# Shaping a nanobody against a Chloroflexota nitroreductase

The surface this nanobody covers on a nitroreductase from Chloroflexota runs from the N-terminal helix, across several strands and loops, to the C-terminal tail. It offers exposed backbone, patches of hydrophobic side chains and a scattering of acidic residues.

Target sequence: MKEEIERALQTDSLIDITTTGRMTGQSHRIEIAFHYLDQDIYISGMPGRRDWYANLVANPEFTLHLKQSIQADIPAIATPILDEAQRRKVLANIIQKWGRQNELESFVKNSPLVEVQLNIGENTA

Starting nanobody: QVQLVESGGGLVQAGGSLRLSCAASGFSVEGNYAAWYRQAPGKEREWVAAITRGGSDTRYADSVKGRFTISRDNAKNTVYLQMNSLKPEDTAVYYCNVRRPIRGPFYLSYWGQGTQVTVSA

In silico complex, binder last:
Amino acid sequence: MKEEIERALQTDSLIDITTTGRMTGQSHRIEIAFHYLDQDIYISGMPGRRDWYANLVANPEFTLHLKQSIQADIPAIATPILDEAQRRKVLANIIQKWGRQNELESFVKNSPLVEVQLNIGENTA
Amino acid sequence: QVQLVESGGGLVQAGGSLRLSCAASGFSVEGNYAAWYRQAPGKEREWVAAITRGGSDTRYADSVKGRFTISRDNAKNTVYLQMNSLKPEDTAVYYCNVRRPIRGPFYLSYWGQGTQVTVSA
């Protein structure tokens, strides 16, 4: 399980995420690109407001859906990256892959960015 | 052996306050993501509050914002949930959750047994 997921993170480029609507409490499932960089998962978008980001800020829990190399639904948690230096480091890498290096300052200032952690097991007393 | 033990639940009248504790043993809560969840009868478990590694980044569900406060005492290896202005809708079993990173983006999730909070009208 963990090995299959790790391989998918290295090879896949698109996932779905299911978030909880901030106002409605309803599930919202969308397709989105992710970025696996130095064993960390990031999700970003173009500068400006994004509903998926607002939902994750209001409720950090979501489901990450692998759908390309394998099919898996993984409980996940999102942490917004707000520190400017950390945002610059991560976003520079992401936008280079998109061919948008000349827009770095706009992304650092206004782009939604979250780090994602994946729950791969439960341990209880 | 890792354990999380919740305490501090009970019966309280609406408008009252309770402080929940989640004492950890077998690993340190310092630097780890911790959260409180609750589950009312017949409903799915829902996230209530979270505190991140640094302790200054706290987040709350809209339903509890302004009334509940999550905190952590690293010296006592304990996570707290201060619940003020309690409402009957807050009646639930409250669960502590601590996430221990293992490698890369992966974590193991540890849960306590839960503590009952009952808020009477």

Every structure and every shift in binding described here comes from computation, not from experiment. Residues are numbered sequentially along each chain, without an antibody numbering scheme. Target residues are identified as such, and all others belong to the binder.

At the start, CDR3 lies along the target's last strand, with P105, Y107, S109 and framework W111 pairing their backbones with it. F106 rests between that strand and the first helix. Each step changes the parent sequence, meaning the best design so far.

## 1. Positions 105 and 109

What happens when we change P to Q at position 105 and S to Q at position 109? The design is far inferior by the score, and the parent sequence stays.

In the parent, P105 rests against target Y36 and I41, while S109 hydrogen-bonds to target E122, and both pair with target backbone. The variant cannot be placed reliably. Two longer polar side chains may disturb the pairing, but neither can be blamed alone.

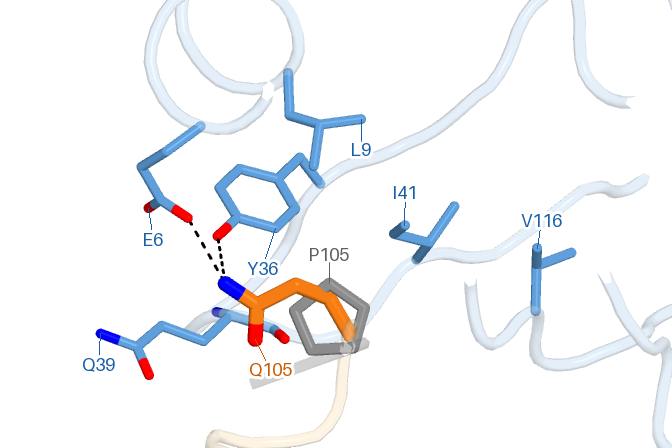
P to Q at position 105, with the old side chain gray, the new one orange, and target residues, including Y36, Q39 and I41, blue. Here and below, any dashes link polar atoms that lie close in one sampled model; some don't hold up in repeat predictions, and the text doesn't count them.

## 2. Position 59

How does R to L at position 59 fare? It is level by the score and is not kept.

This CDR2 arginine hydrogen-bonds to the backbone of target L56 and A78 and touches target P60 and P80. Leucine retains only the contact with target P80, which suggests that those hydrogen bonds add little overall.

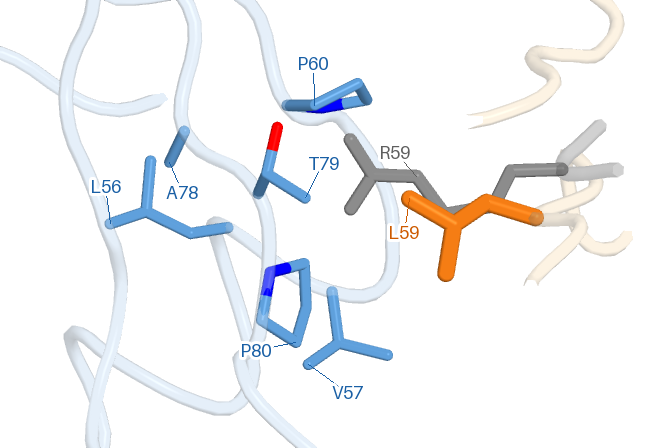
R to L at position 59, beside target L56, P60, A78 and P80.

## 3. Positions 53, 105 and 106

What about R to Y at position 53, P to A at position 105 and F to V at position 106? By the score the trio is far inferior, so it is dropped.

R53 has no stable partner here, but F106 nestles among target I5, L9, L118 and I120. Shrinking it together with P105 may leave the loop poorly supported, though no dependable structure emerges to show this.

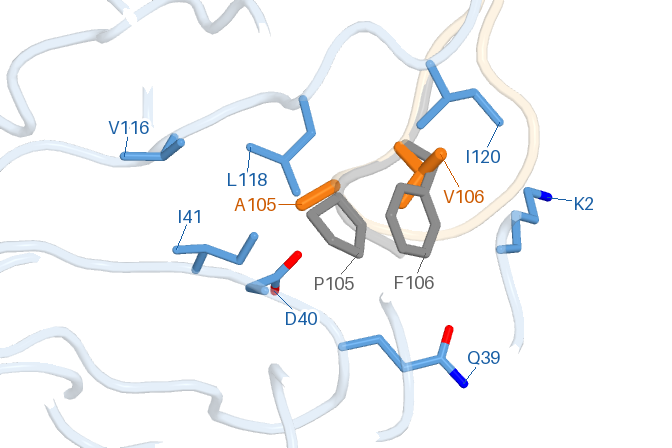
P to A at position 105 and F to V at position 106, near target I41, L118 and I120.

## 4. Positions 57 and 99

Where do D to E at position 57 and R to L at position 99 take us? The result is far superior by the score and becomes the parent sequence.

D57 has no steady contact, whereas the longer glutamate reaches target L82. Position 99 trades a salt bridge with target E61 for a light touch on target I77 and Q117. CDR2 also engages: T52 meets target T79, and R53 forms a salt bridge with target E115. Removing a bulky arginine may let this face settle closer, but the two changes share the credit.

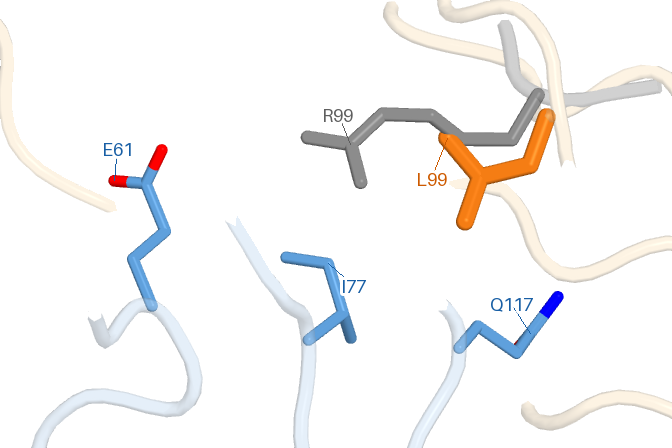
R to L at position 99, with target E61, I77 and Q117.

## 5. Positions 33, 53 and 109

What follows from Y to A at position 33, R to E at position 53 and S to N at position 109? This variant is far inferior by the score and is set aside.

Y33 normally covers target I77, R53 pairs with target D40 and E115, and S109 lies against target E122. Glutamate facing two acids would plausibly be repelled, but the variant's placement is too uncertain to confirm a cause.

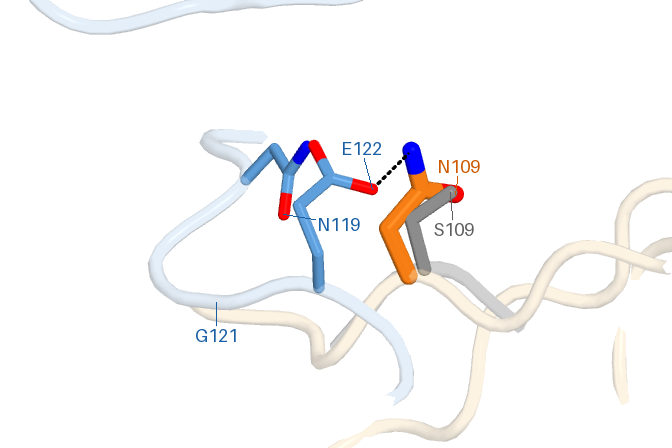
S to N at position 109, alongside target N119, G121 and E122.

## 6. Positions 33 and 103

Suppose we change Y to K at position 33 and R to G at position 103: what then? The pair proves far inferior by the score, and neither is kept.

Lysine exchanges the ring's contact with target I77 for hydrogen bonds to target T79 and Q117. Glycine gives up the salt bridge to target E6, and R53 loses its bridge to target E115. The new hydrogen bonds apparently fail to repay these losses.

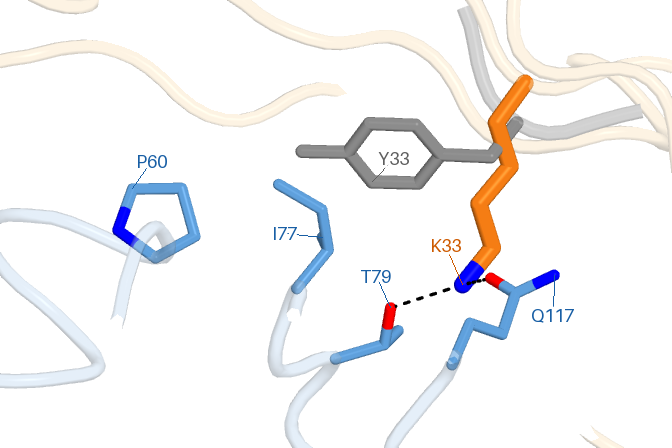
Y to K at position 33, among target P60, I77, T79 and Q117.

## 7. Position 55

What does G to V at position 55 do? It is superior by the score, and V55 joins the parent sequence.

Neither residue holds a steady contact with the target. Elsewhere, L99 settles against target Q117 and P105 against target L118, while R53 and Y107 lose some packing. Valine may restrict the flexibility of CDR2, but the contacts do not clearly explain the gain.

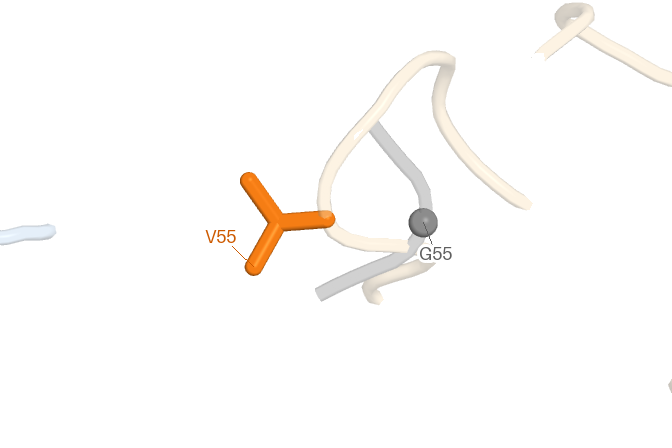
G to V at position 55, with no target residue near enough to draw.

## 8. Positions 55, 103 and 108

How do V to G at position 55, R to S at position 103 and L to V at position 108 compare with the parent sequence? Together they are inferior by the score and are discarded.

Serine replaces the salt bridge to target E6 with a hydrogen bond to target K2. V108 touches target G121, as leucine does, while L99 loses its packing on target I77 and Q117. Undoing the previous step may well account for the decline.

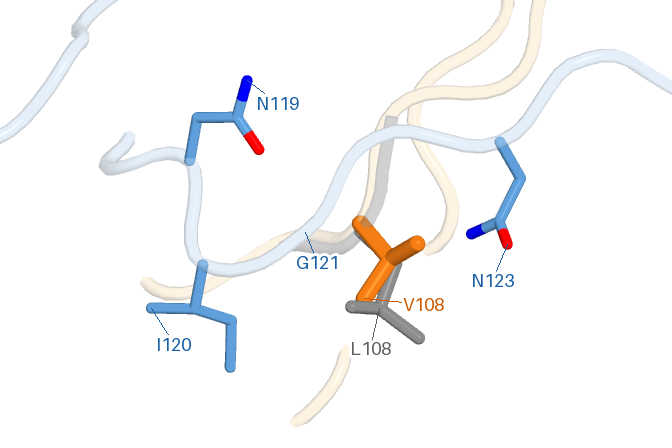
L to V at position 108, next to target I120, G121 and N123.

## 9. Position 101

What would you expect from P to R at position 101? The score is essentially unchanged, so proline stays.

Proline has no lasting contact, whereas arginine forms a salt bridge with target D40 and a hydrogen bond to the backbone of target Q39. The cost of ordering and desolvating a long charged side chain may offset them.

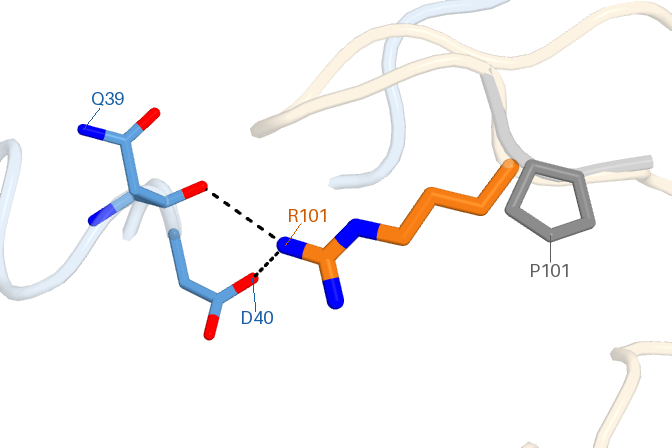
P to R at position 101, with target Q39 and D40.

## 10. Position 109

And S to H at position 109? It ties with the parent sequence by the score and is not adopted.

Histidine preserves serine's backbone bonds to target G121 and N123 and adds contact with target I77 and N119. A larger side chain evidently fits here, though its extra packing brings no clear predicted benefit.

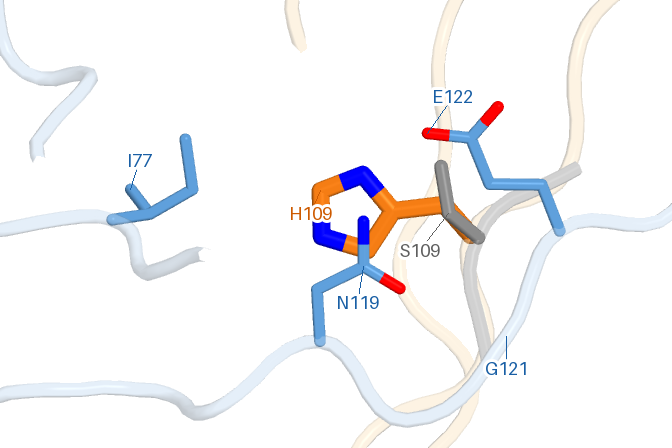
S to H at position 109, near target I77, N119, G121 and E122.

## 11. Positions 53 and 107

What comes of R to K at position 53 with Y to L at position 107? The design is inferior by the score, and the parent sequence stands.

Arginine bridges to both target D40 and E115, but lysine keeps only the latter. Leucine preserves tyrosine's backbone pairing and its contact with target Q117. Framework Y37 and R45 lose target E61, which Y33 picks up. Arginine's broader charged group or tyrosine's ring could matter, and this step cannot separate them.

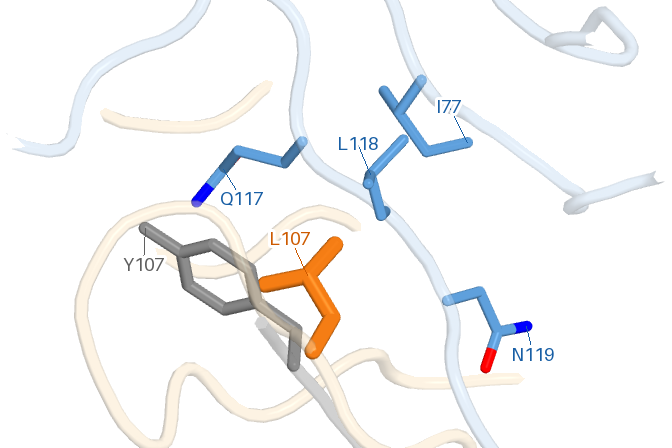
Y to L at position 107, beside target I77, Q117, L118 and N119.

## 12. Position 106

How does the design respond to F to Q at position 106? It comes out about even by the score, and phenylalanine remains.

Glutamine still lies against target I5 and I120 and hydrogen-bonds to the backbone of target K2. The ring's contacts with target E6 and L118 disappear, as does R103's salt bridge. The new polar contact may compensate, suggesting that this site does not demand an aromatic residue.

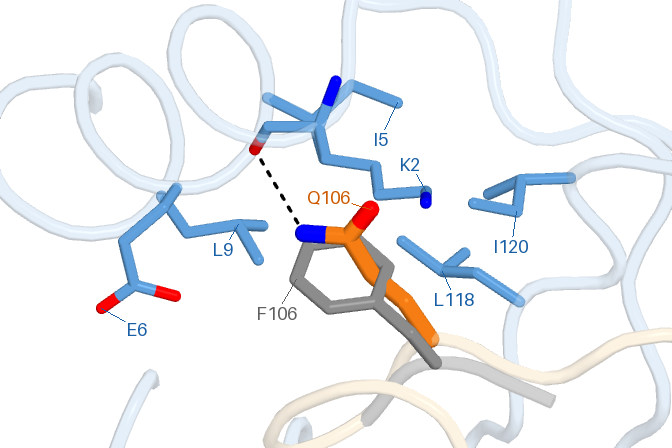
F to Q at position 106, among target K2, I5, E6, L118 and I120.

## 13. Positions 104, 107 and 109

What if we combine G to Q at position 104, Y to W at position 107 and S to K at position 109? The combination is far inferior by the score and goes no further.

G104 only grazes target Q39, while Y107 and S109 pair with the target strand. Enlarging all three may crowd the pairing or alter the loop's turn, but there is no trustworthy model of the resulting complex.

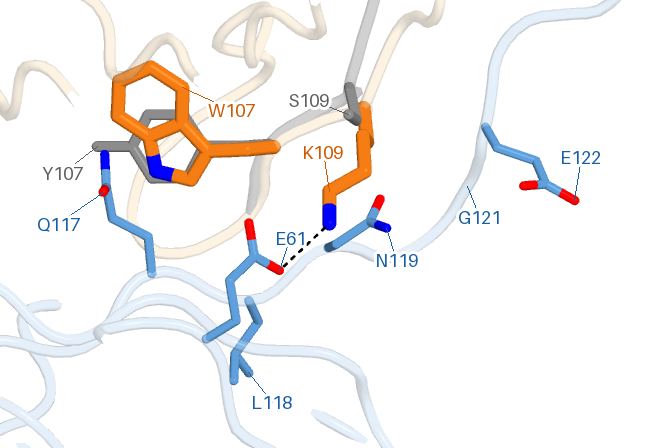
Y to W at position 107 and S to K at position 109, with target E61, Q117, N119 and E122.

## 14. Positions 59, 104 and 106

Where do R to K at position 59, G to A at position 104 and F to Y at position 106 leave us? The design is far inferior by the score, and we keep the parent sequence.

Lysine retains the hydrogen bond to target V57's backbone, alanine brushes target Q39 and D40, and tyrosine occupies phenylalanine's site, adding a hydrogen bond to target E6. However, R45, W47 and T52 lose contacts. Perhaps the turn needs glycine's flexibility, but the local contacts do not explain so large a drop.

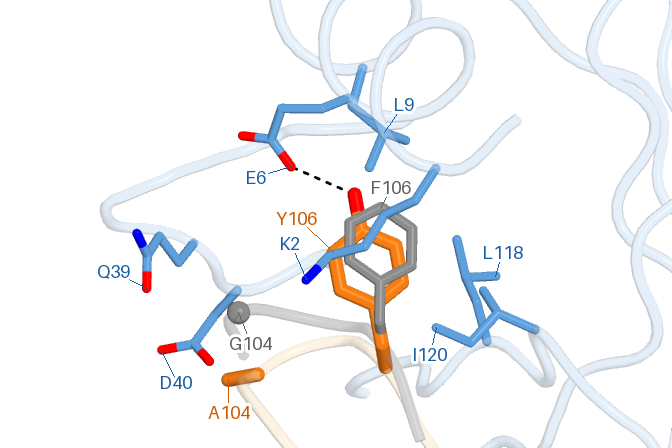
F to Y at position 106 and G to A at position 104, near target E6, Q39, D40 and L118.

## 15. Position 106

What is the effect of F to L at position 106? The two are comparable by the score, so the change is not retained.

Leucine loses target I5 but keeps target K2, E6, L118 and I120. A somewhat smaller hydrophobic side chain seems to fill this site adequately.

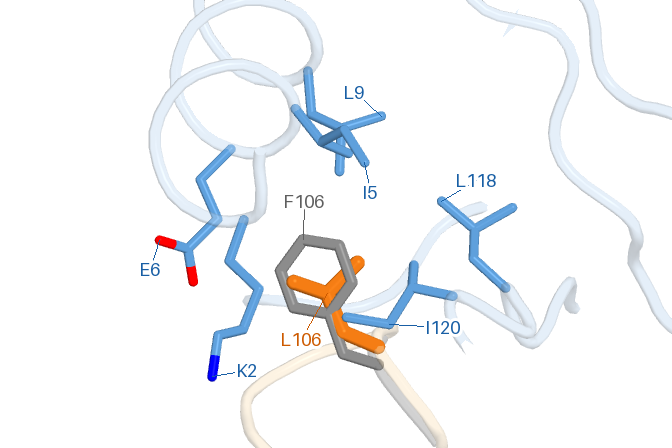
F to L at position 106, surrounded by target K2, I5, E6, L118 and I120.

## 16. Position 110

How about Y to D at position 110? The score hardly moves, and tyrosine stays.

Tyrosine leans on target N123, whereas aspartate hydrogen-bonds to it. Either interaction appears to serve beside this polar residue.

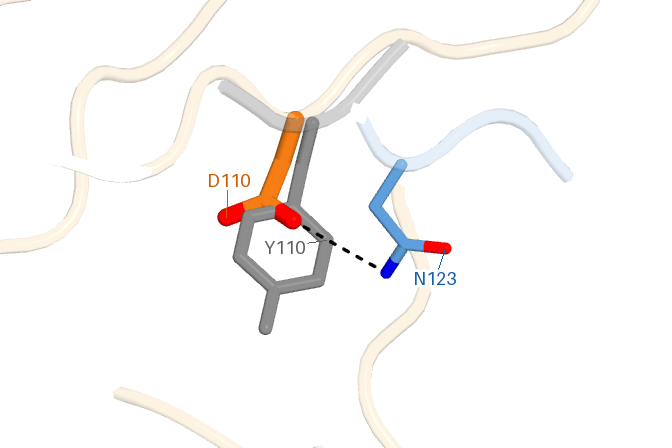
Y to D at position 110, next to target N123.

## 17. Positions 100, 101 and 102

What do R to L at position 100, P to R at position 101 and I to V at position 102 produce? This design is superior by the score, and all three enter the parent sequence.

Position 100 has no steady contact either way. R101 forms a salt bridge with target D40, and the shorter V102 only skims target I120. L108 now meets that isoleucine, and S109 hydrogen-bonds to target E122. Since R101 alone is neutral in step 9, the gain probably involves its neighbours, perhaps through the loop's shape.

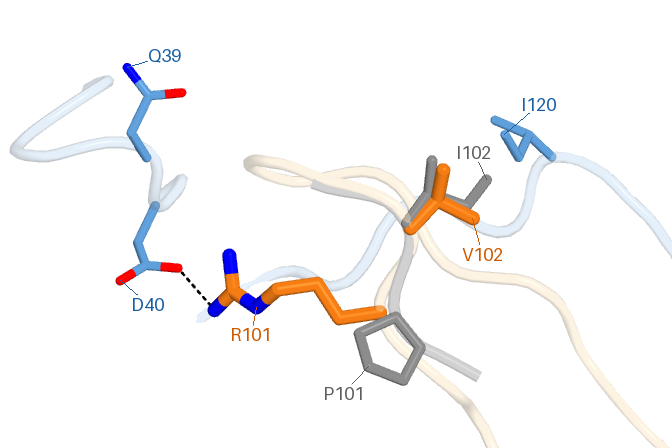
I to V at position 102 and P to R at position 101, with target Q39, D40 and I120.

## 18. Positions 57 and 103

What happens with E to D at position 57 and R to S at position 103? The pair is on a par with the parent sequence by the score and is not carried forward.

Aspartate scarcely reaches target L82, although V55 now touches target D83. Serine again swaps the bridge to target E6 for a hydrogen bond to target K2. Neither original contact looks essential, which hints that L99 matters more than E57 in step 4.

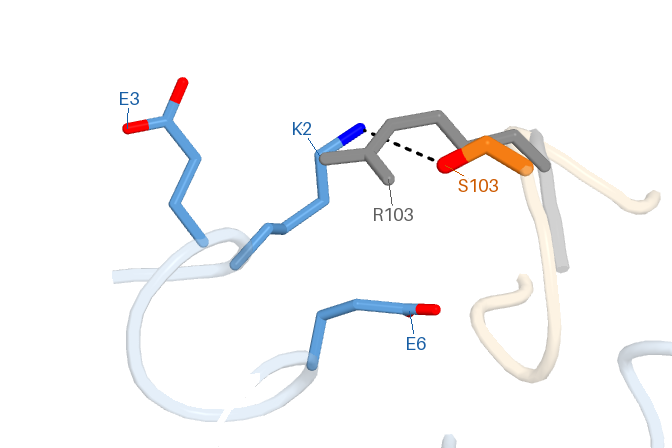
R to S at position 103, beside target K2, E3 and E6.

## What this target wants

The best design comes from step 17 and is far superior to the start by the score. It carries V55, E57, L99, L100, R101 and V102.

Its sequence: QVQLVESGGGLVQAGGSLRLSCAASGFSVEGNYAAWYRQAPGKEREWVAAITRGVSETRYADSVKGRFTISRDNAKNTVYLQMNSLKPEDTAVYYCNVLLRVRGPFYLSYWGQGTQVTVSA

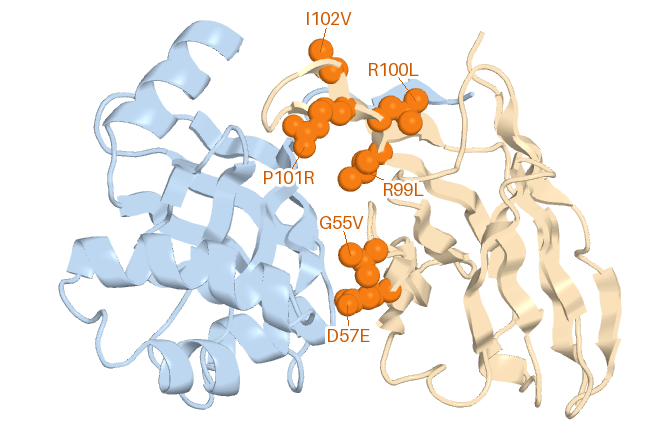
The final complex, with the target pale blue, the binder pale orange and side chains that differ from the start as orange spheres.

The predictions favor a binder whose positions 105, 107, 109 and 111 pair backbone to backbone with the target from L118 onward. They support keeping G104, P105 and Y107, although these are replaced only alongside other changes. Individually, position 106 accepts phenylalanine, leucine or glutamine, position 109 serine or histidine, and position 110 tyrosine or aspartate.

Beside that strand, the favored design covers target I77 with the ring of Y33 and the nonpolar L99, and meets acidic target D40 and E115 with R53, joined at target D40 by R101. Valine at position 55 is the only change shown to help by itself, apparently indirectly.

The predictions argue against altering several residues of the paired strand and its turn at once, and against combinations that remove Y33 or R53. An extra hydrogen bond or salt bridge does not alone ensure better predicted binding.